# A minibinder against the helix-and-loop surface of a fungal cutinase

Let us begin with a single serine, small and polar, lying just ahead of a run of leucine and isoleucine side chains. It belongs to our target, the cutinase of Botryotinia fuckeliana.

Target sequence: APTGSIEARACSDVTVIFARGTTETGTLGTVVGPPFLAALKSALGSSSVTMNGVDYPADVPGFLQGGDPAGSQTMATMVTSTLSSCPDTKLVISGYSQGGQLVHNAAKLLPAETTAKISSAVIFGDPDNGDPVQGVSADRTDIICHAGDNICQGGSLILLAHLTYGMDTTAAAAFVKKAAGL

Starting minibinder, 93 residues: GVEDLFKQFYKIEEKVEKLLKESEGTDEPEEKMKQLRELIDELKELNDKVAKEFKKYFKQGKLNEGDYALYADLWILLSIYSMKIEIRIFELQ

Predicted starting complex, target first:
């Protein structure tokens, strides 16, 4: 949106590319995306933030095969296009549940020079917990897993602990701010 | 195949429904919670089989549209029943 004294921004200070969890609606979902965006706006203050959701089916077969392959490619393309059009944005790749699988997969599809430009990776309820996000160093990676979340232990059964990650978005936003140097 | 996995689910479902009924108003909440957690373990084991079999046949190209739906349905049922058990455990605490 334009300001009264400055031309409308084409690029935000922080851009989050976010993949929602299995069966969630829209592109941002409900459990993590919206509260994470709100927490980021609060933590970042006057720095602008945009969250762009990955348009993918978020269905059970995608989850069971390790993350929707076309969605993973879409996420990788969104990274490359965002860095091309907004080279100064602090780019965050993020996902919840199957969306975390997409983060891991997308990172593997990107060249090292591109993943070096990612400000941080933030994953909630990660089915690939235990694996690094390829090309994003540990100090720029926040993999958030609750005790009792079977998904984070390599299982595929959804238990109640998997549904509570909205509680972690304030801490996740603080991590993003720190990694971005803001 | 997936039919055999559904047969295994129905056996566990019978145990779950019985224990959910037996745990209503129980004067032995600690014992019932232990039994409920054991059923979650059975559901986890079956869910692991579902995921593994789906992945195997997907890689082999052996799944049709109906198979996709059946595996998805079974995954959803396993999750629903596991969460029903968890809710009962919370109620007994």
């Amino acid at each position: 949106a334009p300001t009264g004294s400055i031309e409308a921004r084409a690029c935000s200070d922080v851009t989050v590319i976010f993949a929602r969890g299995t069966t969630e609606t829209g592109t941002l979902g409900t459990v993590v995306g919206p509260p994470f965006l709100a927490a980021l706006k609060s933590a970042l203050g006057s720095s602008s933030v945009t969250m762009n959701g990955v348009d993918y089916p978020a269905d059970v077969p995608g989850f069971l095969q390790g993350g929707d392959p076309a969605g993973s490619q879409t996420m990788a393309t969104m990274v490359t296009s965002t860095l091309s059009s907004c080279p100064d944005t602090k780019l965050v790749i993020s996902g919840y549940s199957q969306g975390g699988q997409l983060v891991h997969n997308a990172a593997k599809l990107l060249p090292a020079e591109t993943t070096a430009k990612i400000s941080s990776a933030v994953i909630f309820g990660d089915p690939d917990n235990g694996d690094p996000v390829q090309g994003v160093s540990a100090d720029r990676t926040d993999i958030i897993c609750h005790a009792g979340d079977n998904i984070c232990q390599g299982g595929s059964l959804i238990l109640l602990a998997h549904l509570t990650y909205g509680m972690d978005t304030t801490a996740a936003a603080a991590f993003v701010k720190k990694a971005a140097g803001l | 195949g997936v039919e055999d996995l559904f047969k295994q689910f129905y056996k566990i479902e019978e145990k779950v429904e019985k224990l959910l009924k037996e745990s209503e108003g129980t004067d032995e909440p600690e014992e019932k919670m232990k039994q409920l957690r054991e059923l979650i373990d059975e559901l986890k084991e079956l869910n692991d089989k579902v995921a593994k079999e789906f992945k195997k046949y997907f890689k082999q190209g052996k799944l049709n549209e109906g198979d996709y739906a059946l595996y998805a349905d079974l995954w959803i049922l396993l999750s629903i029943y596991s969460m029903k058990i968890e809710i009962r455990i919370f109620e007994l605490q």

All structures and binding effects here were computed, and none was measured.

The binder approached with two helices. Its Phe54, Phe58, Tyr68 and Ala72 faced the target's helical patch, Val60 to Gln65. Its Lys44, Asn47, Ser79, Ser82, Met83 and Glu86 followed the target loop from that serine, Ser156, to Leu160 in the next helix. Binder Trp75 bridged the two surfaces.

## The helical patch and the neighbouring loop

We first assessed F54W with F58M, in helix 2; the binder was predicted to underperform the start by a wide margin. Binder Phe54 had rested on target Pro61 and Leu64, and binder Phe58 on target Gln65. The variant could not be placed reliably, so we had no new contacts to tell us which replacement mattered.

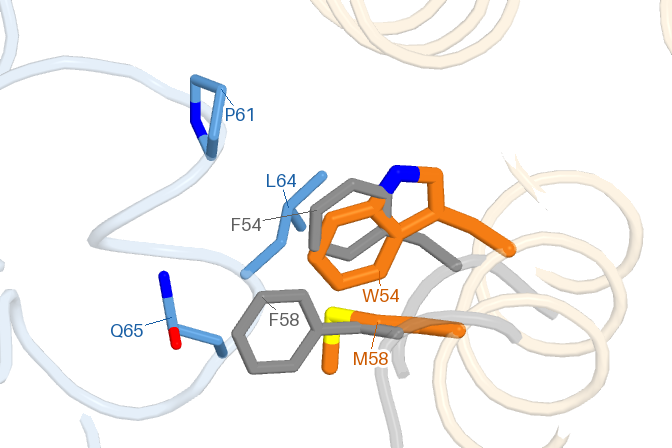
F54W and F58M beside target Pro61, Leu64 and Gln65, with old side chains gray, new ones orange and target residues blue. Here and below, any dashes link polar atoms that lie close in one sampled model; the text goes by what most predictions agree on, which may be fewer bonds.

Introducing S79F and S82A into helix 3 increased the predicted affinity. Like the serines before them, Phe79 met target Ile158 and Ala82 met target Leu157, while binder Ile76 gained a contact with target Val60. Nonpolar side chains plausibly suited these greasy partners better than hydroxyls did. This variant became the current lead.

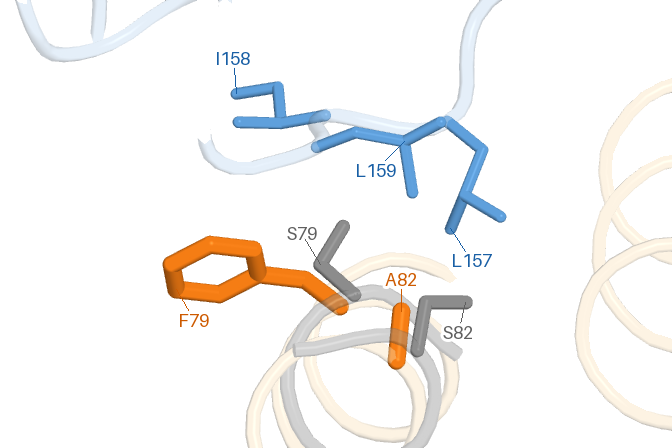
S79F and S82A beside target Leu157, Ile158 and Leu159.

The K44F and L78Q variant, set against the current lead, was a far weaker binder in the prediction. Phe44 kept the lysine's partners, target Asn150 and Leu157, and binder position 78 only grazed Leu157 either way. Binder Asn47 even gained a hydrogen bond to the backbone of target Ser156, so the contacts did not explain the drop.

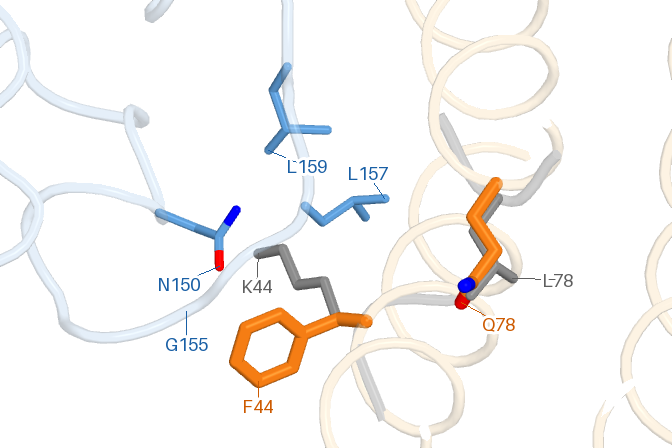
K44F and L78Q near target Asn150, Gly155, Leu157 and Leu159.

In the presence of N47A, modelled binding appeared enhanced. This helix 2 asparagine had hydrogen-bonded to target Ser156 and the backbone of Leu157. Alanine still lay against Leu157 and bonded to Ser156 through its own backbone, while binder Asp48 gained a bond to the Ser156 backbone. Perhaps the smaller side chain let the helix settle against the loop. N47A was carried forward.

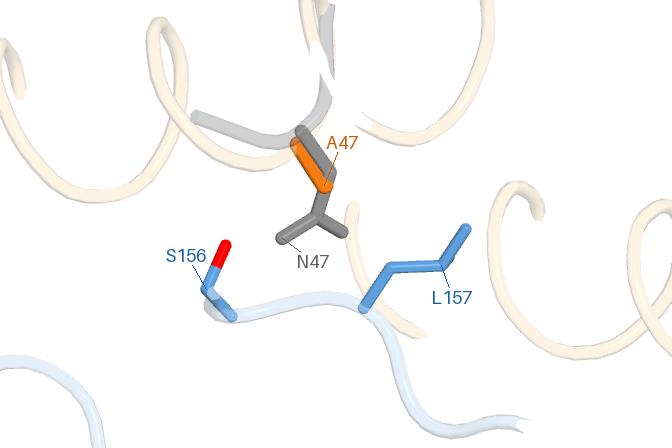
N47A next to target Ser156 and Leu157.

## The flanks of the target loop

We evaluated K44Y with E86V, and this binder was expected to bind far more weakly than the current lead. Binder Lys44 had lain against target Asn150 and Leu157. Glu86, in helix 3, had touched target Leu159 and Leu160 and hydrogen-bonded to the latter's backbone. No dependable arrangement emerged for the variant, leaving the cause open.

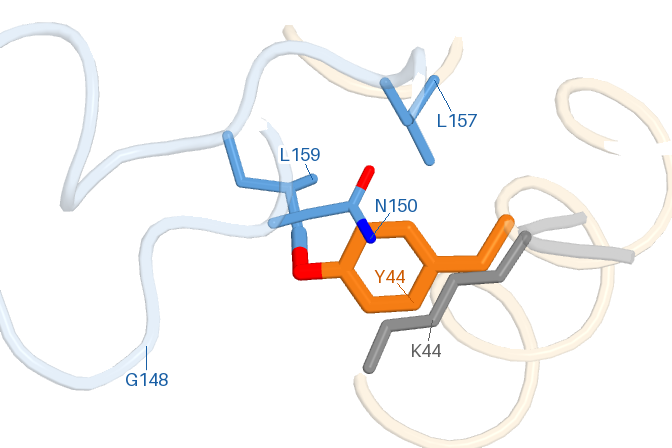
K44Y with target Gly148, Asn150, Leu157 and Leu159.

We then assessed K44L with E86F; in the calculation, the binder fell far short of the current lead. Both new side chains kept their target neighbours, but phenylalanine could not hydrogen-bond to Leu160. Binder Ile40 also left target Leu159, and binder Asp48 lost its bond to target Ser156. Hydrophobic contact apparently could not replace polar chemistry at one or both positions.

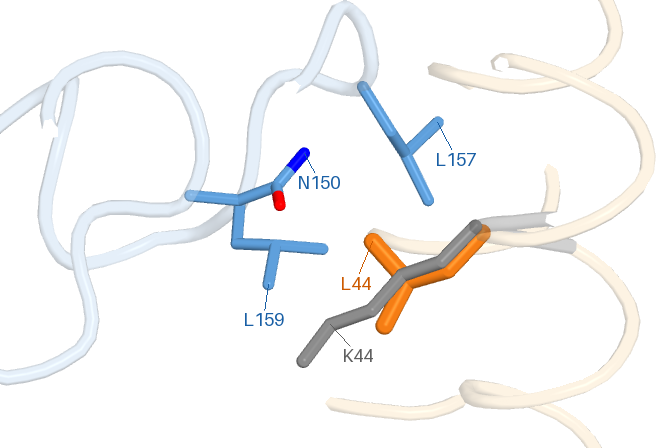
K44L with target Asn150, Leu157 and Leu159.

## Helix 2 across target Leu64 and Ser156

Introducing A51G and K55R decreased the computed affinity. Both positions only brushed the target near Leu64, before and after. Elsewhere, binder Asp48 lost its bond to target Ser156, and binder Tyr68 came off target Pro61. Glycine may have loosened helix 2, although its effect was not isolated.

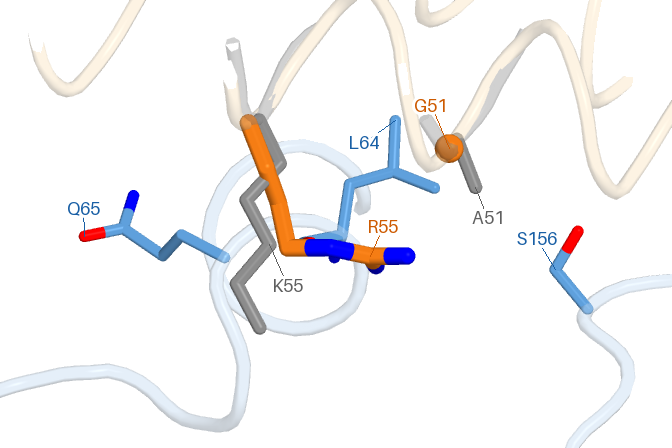
A51G and K55R near target Leu64, Gln65 and Ser156.

The F54V and E86D variant, compared with the current lead, was predicted to be a much weaker binder. Binder Phe54 had spanned target Pro61, Leu64 and Gln65, whereas valine reached only Leu64. Binder Asp86 kept the bond to the backbone of target Leu160 but lost Leu159. Shorter reach at either position could have been responsible.

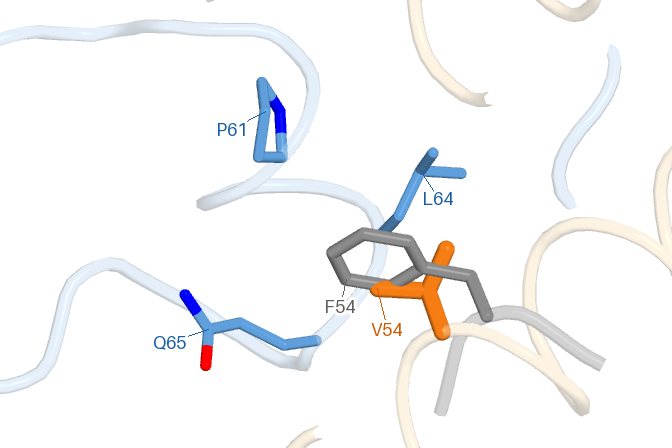
F54V facing target Pro61, Leu64 and Gln65.

With A47Y present, modelled binding appeared sharply diminished. Binder Ala47 had sat against target Leu157 with its backbone bonded to Ser156, and the tyrosine variant yielded no trustworthy complex. The likely reading was that a large ring did not fit so near the loop.

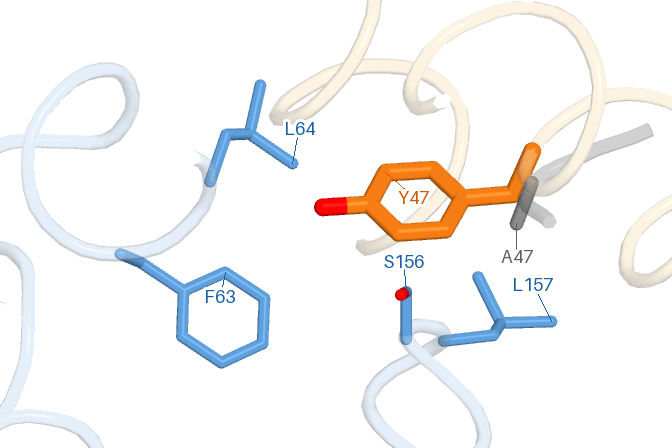
A47Y among target Phe63, Leu64, Ser156 and Leu157.

## Around target Val60, Pro61 and Gln65

We evaluated F58H with L77I, and this binder was expected to bind about as strongly as the current lead. His58 stayed against target Gln65 and added a hydrogen bond to it, while binder Tyr68 lost target Pro61. Binder position 77 made no lasting target contact in either form. Neither replacement was kept.

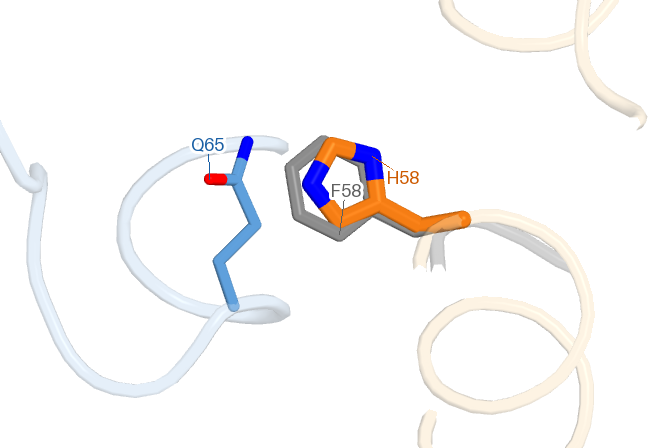
F58H beside target Gln65.

When we assessed F58Y with A72L, the binder underperformed the current lead in the prediction. Tyr58 reached target Pro61 as well as Gln65, and Leu72 remained on target Val60. However, binder Trp75 lost its bond to the backbone of target Ser156 and its contact with Ile158. Added bulk may have nudged the tryptophan aside.

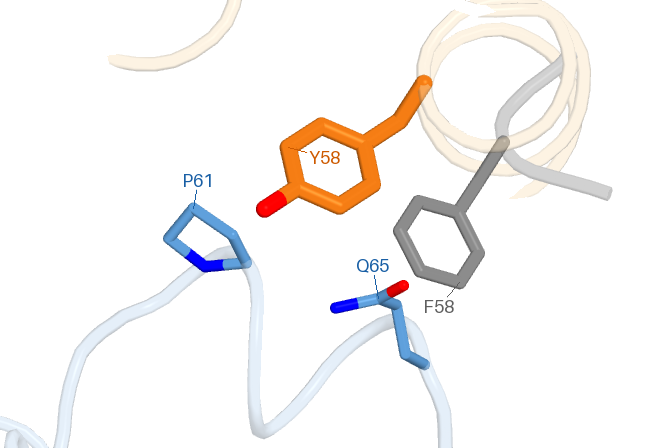
F58Y beside target Pro61 and Gln65.

Introducing Y68K and F90I, at opposite ends of helix 3, raised the predicted affinity. Tyr68 had rested on target Pro61, which lysine merely skimmed. Ile90 just reached target Leu160, where phenylalanine had made no steady contact. These light touches did not account for the gain, but both replacements joined the current lead.

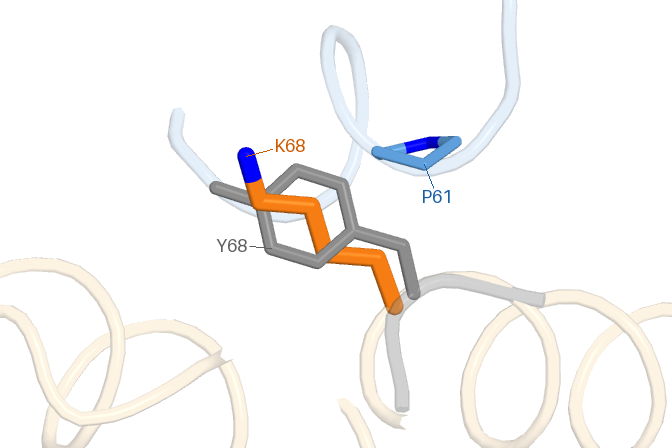
Y68K near target Pro61.

The Y71V and W75N variant, set against that new lead, was computed to be a weaker binder. Binder Trp75 had covered target Val60, Phe63, Leu64 and Ile158 and bonded to the Ser156 backbone; asparagine retained only Val60. Since binder position 71 hardly met target Leu64 in either form, losing the broad indole ring was the likelier cause.

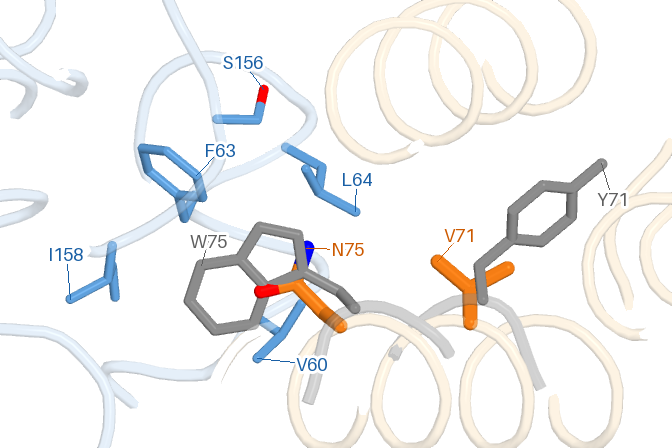
Y71V and W75N among target Val60, Phe63, Leu64, Ser156 and Ile158.

In the presence of F58N, modelled binding appeared essentially unaffected. Asparagine traded the ring's packing against target Gln65 for a hydrogen bond, and binder Lys55 lost touch with that glutamine. This polar edge seemed to accept either kind of partner, and the current lead kept Phe58.

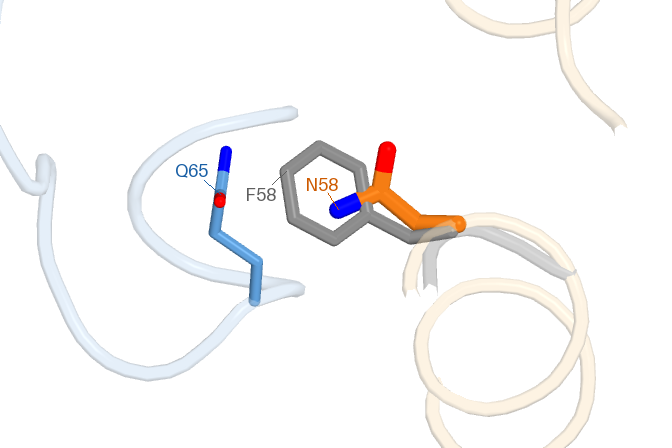
F58N beside target Gln65.

## From target Leu64 across to Leu160

We evaluated A51W with F79L, and this binder was predicted to bind more weakly than the current lead. Where alanine had scarcely touched the target, Trp51 met Leu64, Gly154, Gly155 and Ser156 and bonded to the Leu64 backbone. Binder Leu79 stayed on target Ile158. The extra contacts did not explain the decline, which might have reflected crowding or the loss of the Phe79 ring.

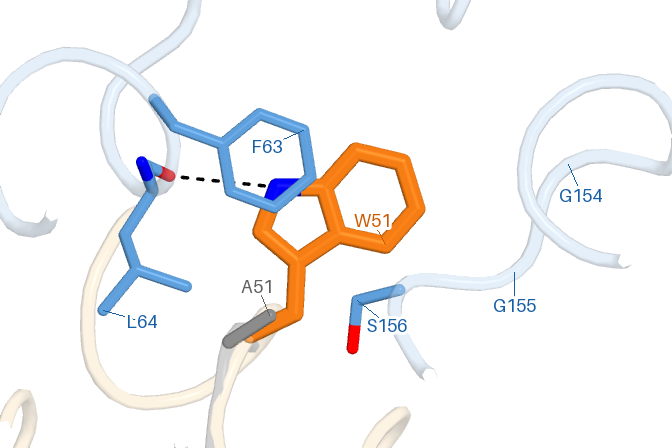
A51W among target Phe63, Leu64, Gly154, Gly155 and Ser156.

We assessed F54Q with E86D; the modelled binder underperformed the current lead. Gln54 held target Leu64 but gave up Pro61 and Gln65. Binder Asp86 again kept its bond to target Leu160 while losing Leu159. Reduced nonpolar coverage was a plausible cause, though we could not apportion it between the replacements.

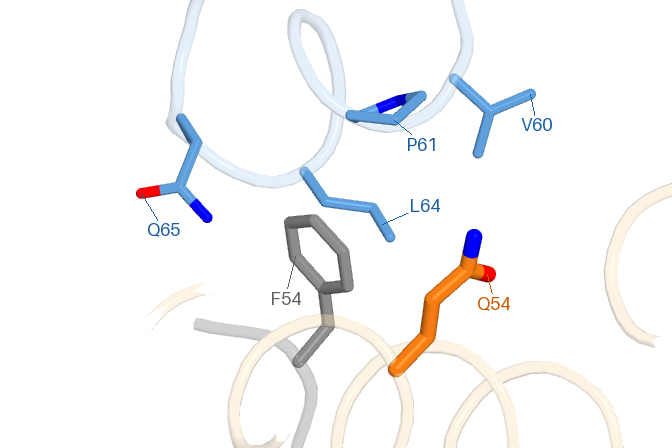
F54Q facing target Val60, Pro61, Leu64 and Gln65.

Introducing E86Y alone greatly decreased the predicted affinity. Tyrosine still lay on target Leu159 and Leu160, but the bond to the Leu160 backbone disappeared, as did the contact of binder Ile40 with Leu159. This suggested that the carboxylate mattered even among leucines, probably by accepting a hydrogen bond from a backbone amide.

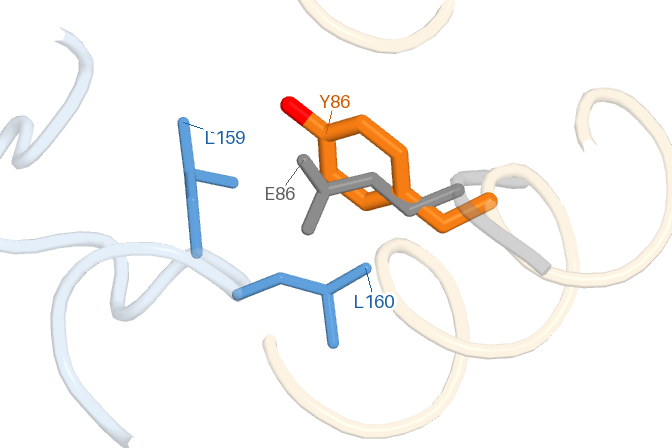
E86Y against target Leu159 and Leu160.

## The whole interface

The best design carried N47A, Y68K, S79F, S82A and F90I. It was predicted to bind far better than the start, with a confidently modelled interface.

Final sequence: GVEDLFKQFYKIEEKVEKLLKESEGTDEPEEKMKQLRELIDELKELADKVAKEFKKYFKQGKLNEGDKALYADLWILLFIYAMKIEIRIIELQ

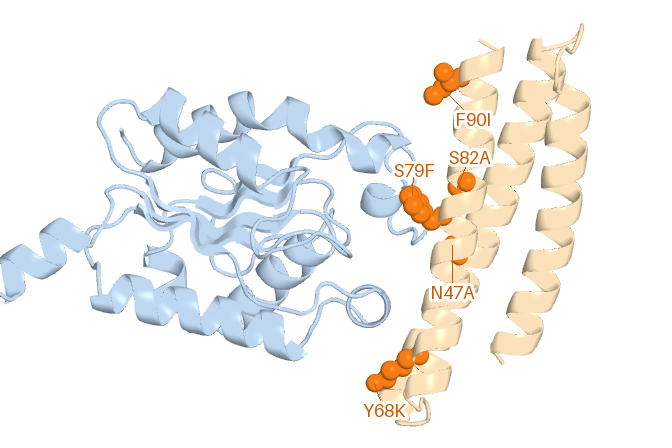
The final complex, with the target pale blue, the binder pale orange and side chains that differ from the start as orange spheres.

So what did this target want from a binder? The predictions favored aromatic coverage of its helical patch by Phe54 and Trp75, with the tryptophan also reaching the loop. They favored nonpolar partners for target Ile158 and Leu157, here binder Phe79 and Ala82, and they favored keeping binder Lys44 beside target Asn150. All of those preferences rested on paired replacements.

Single replacements gave the clearest guidance. The predictions preferred a small alanine at binder position 47, against the loop, and a glutamate at 86 that both touched target Leu159 and bonded to the Leu160 backbone, while binder position 58 tolerated a polar side chain. They argued against bulk at 47 and aromatic rings at 86 and, less certainly, against hydrophobic replacements at 44, smaller side chains at 54 or 75, and departures from alanine at 51 or 72.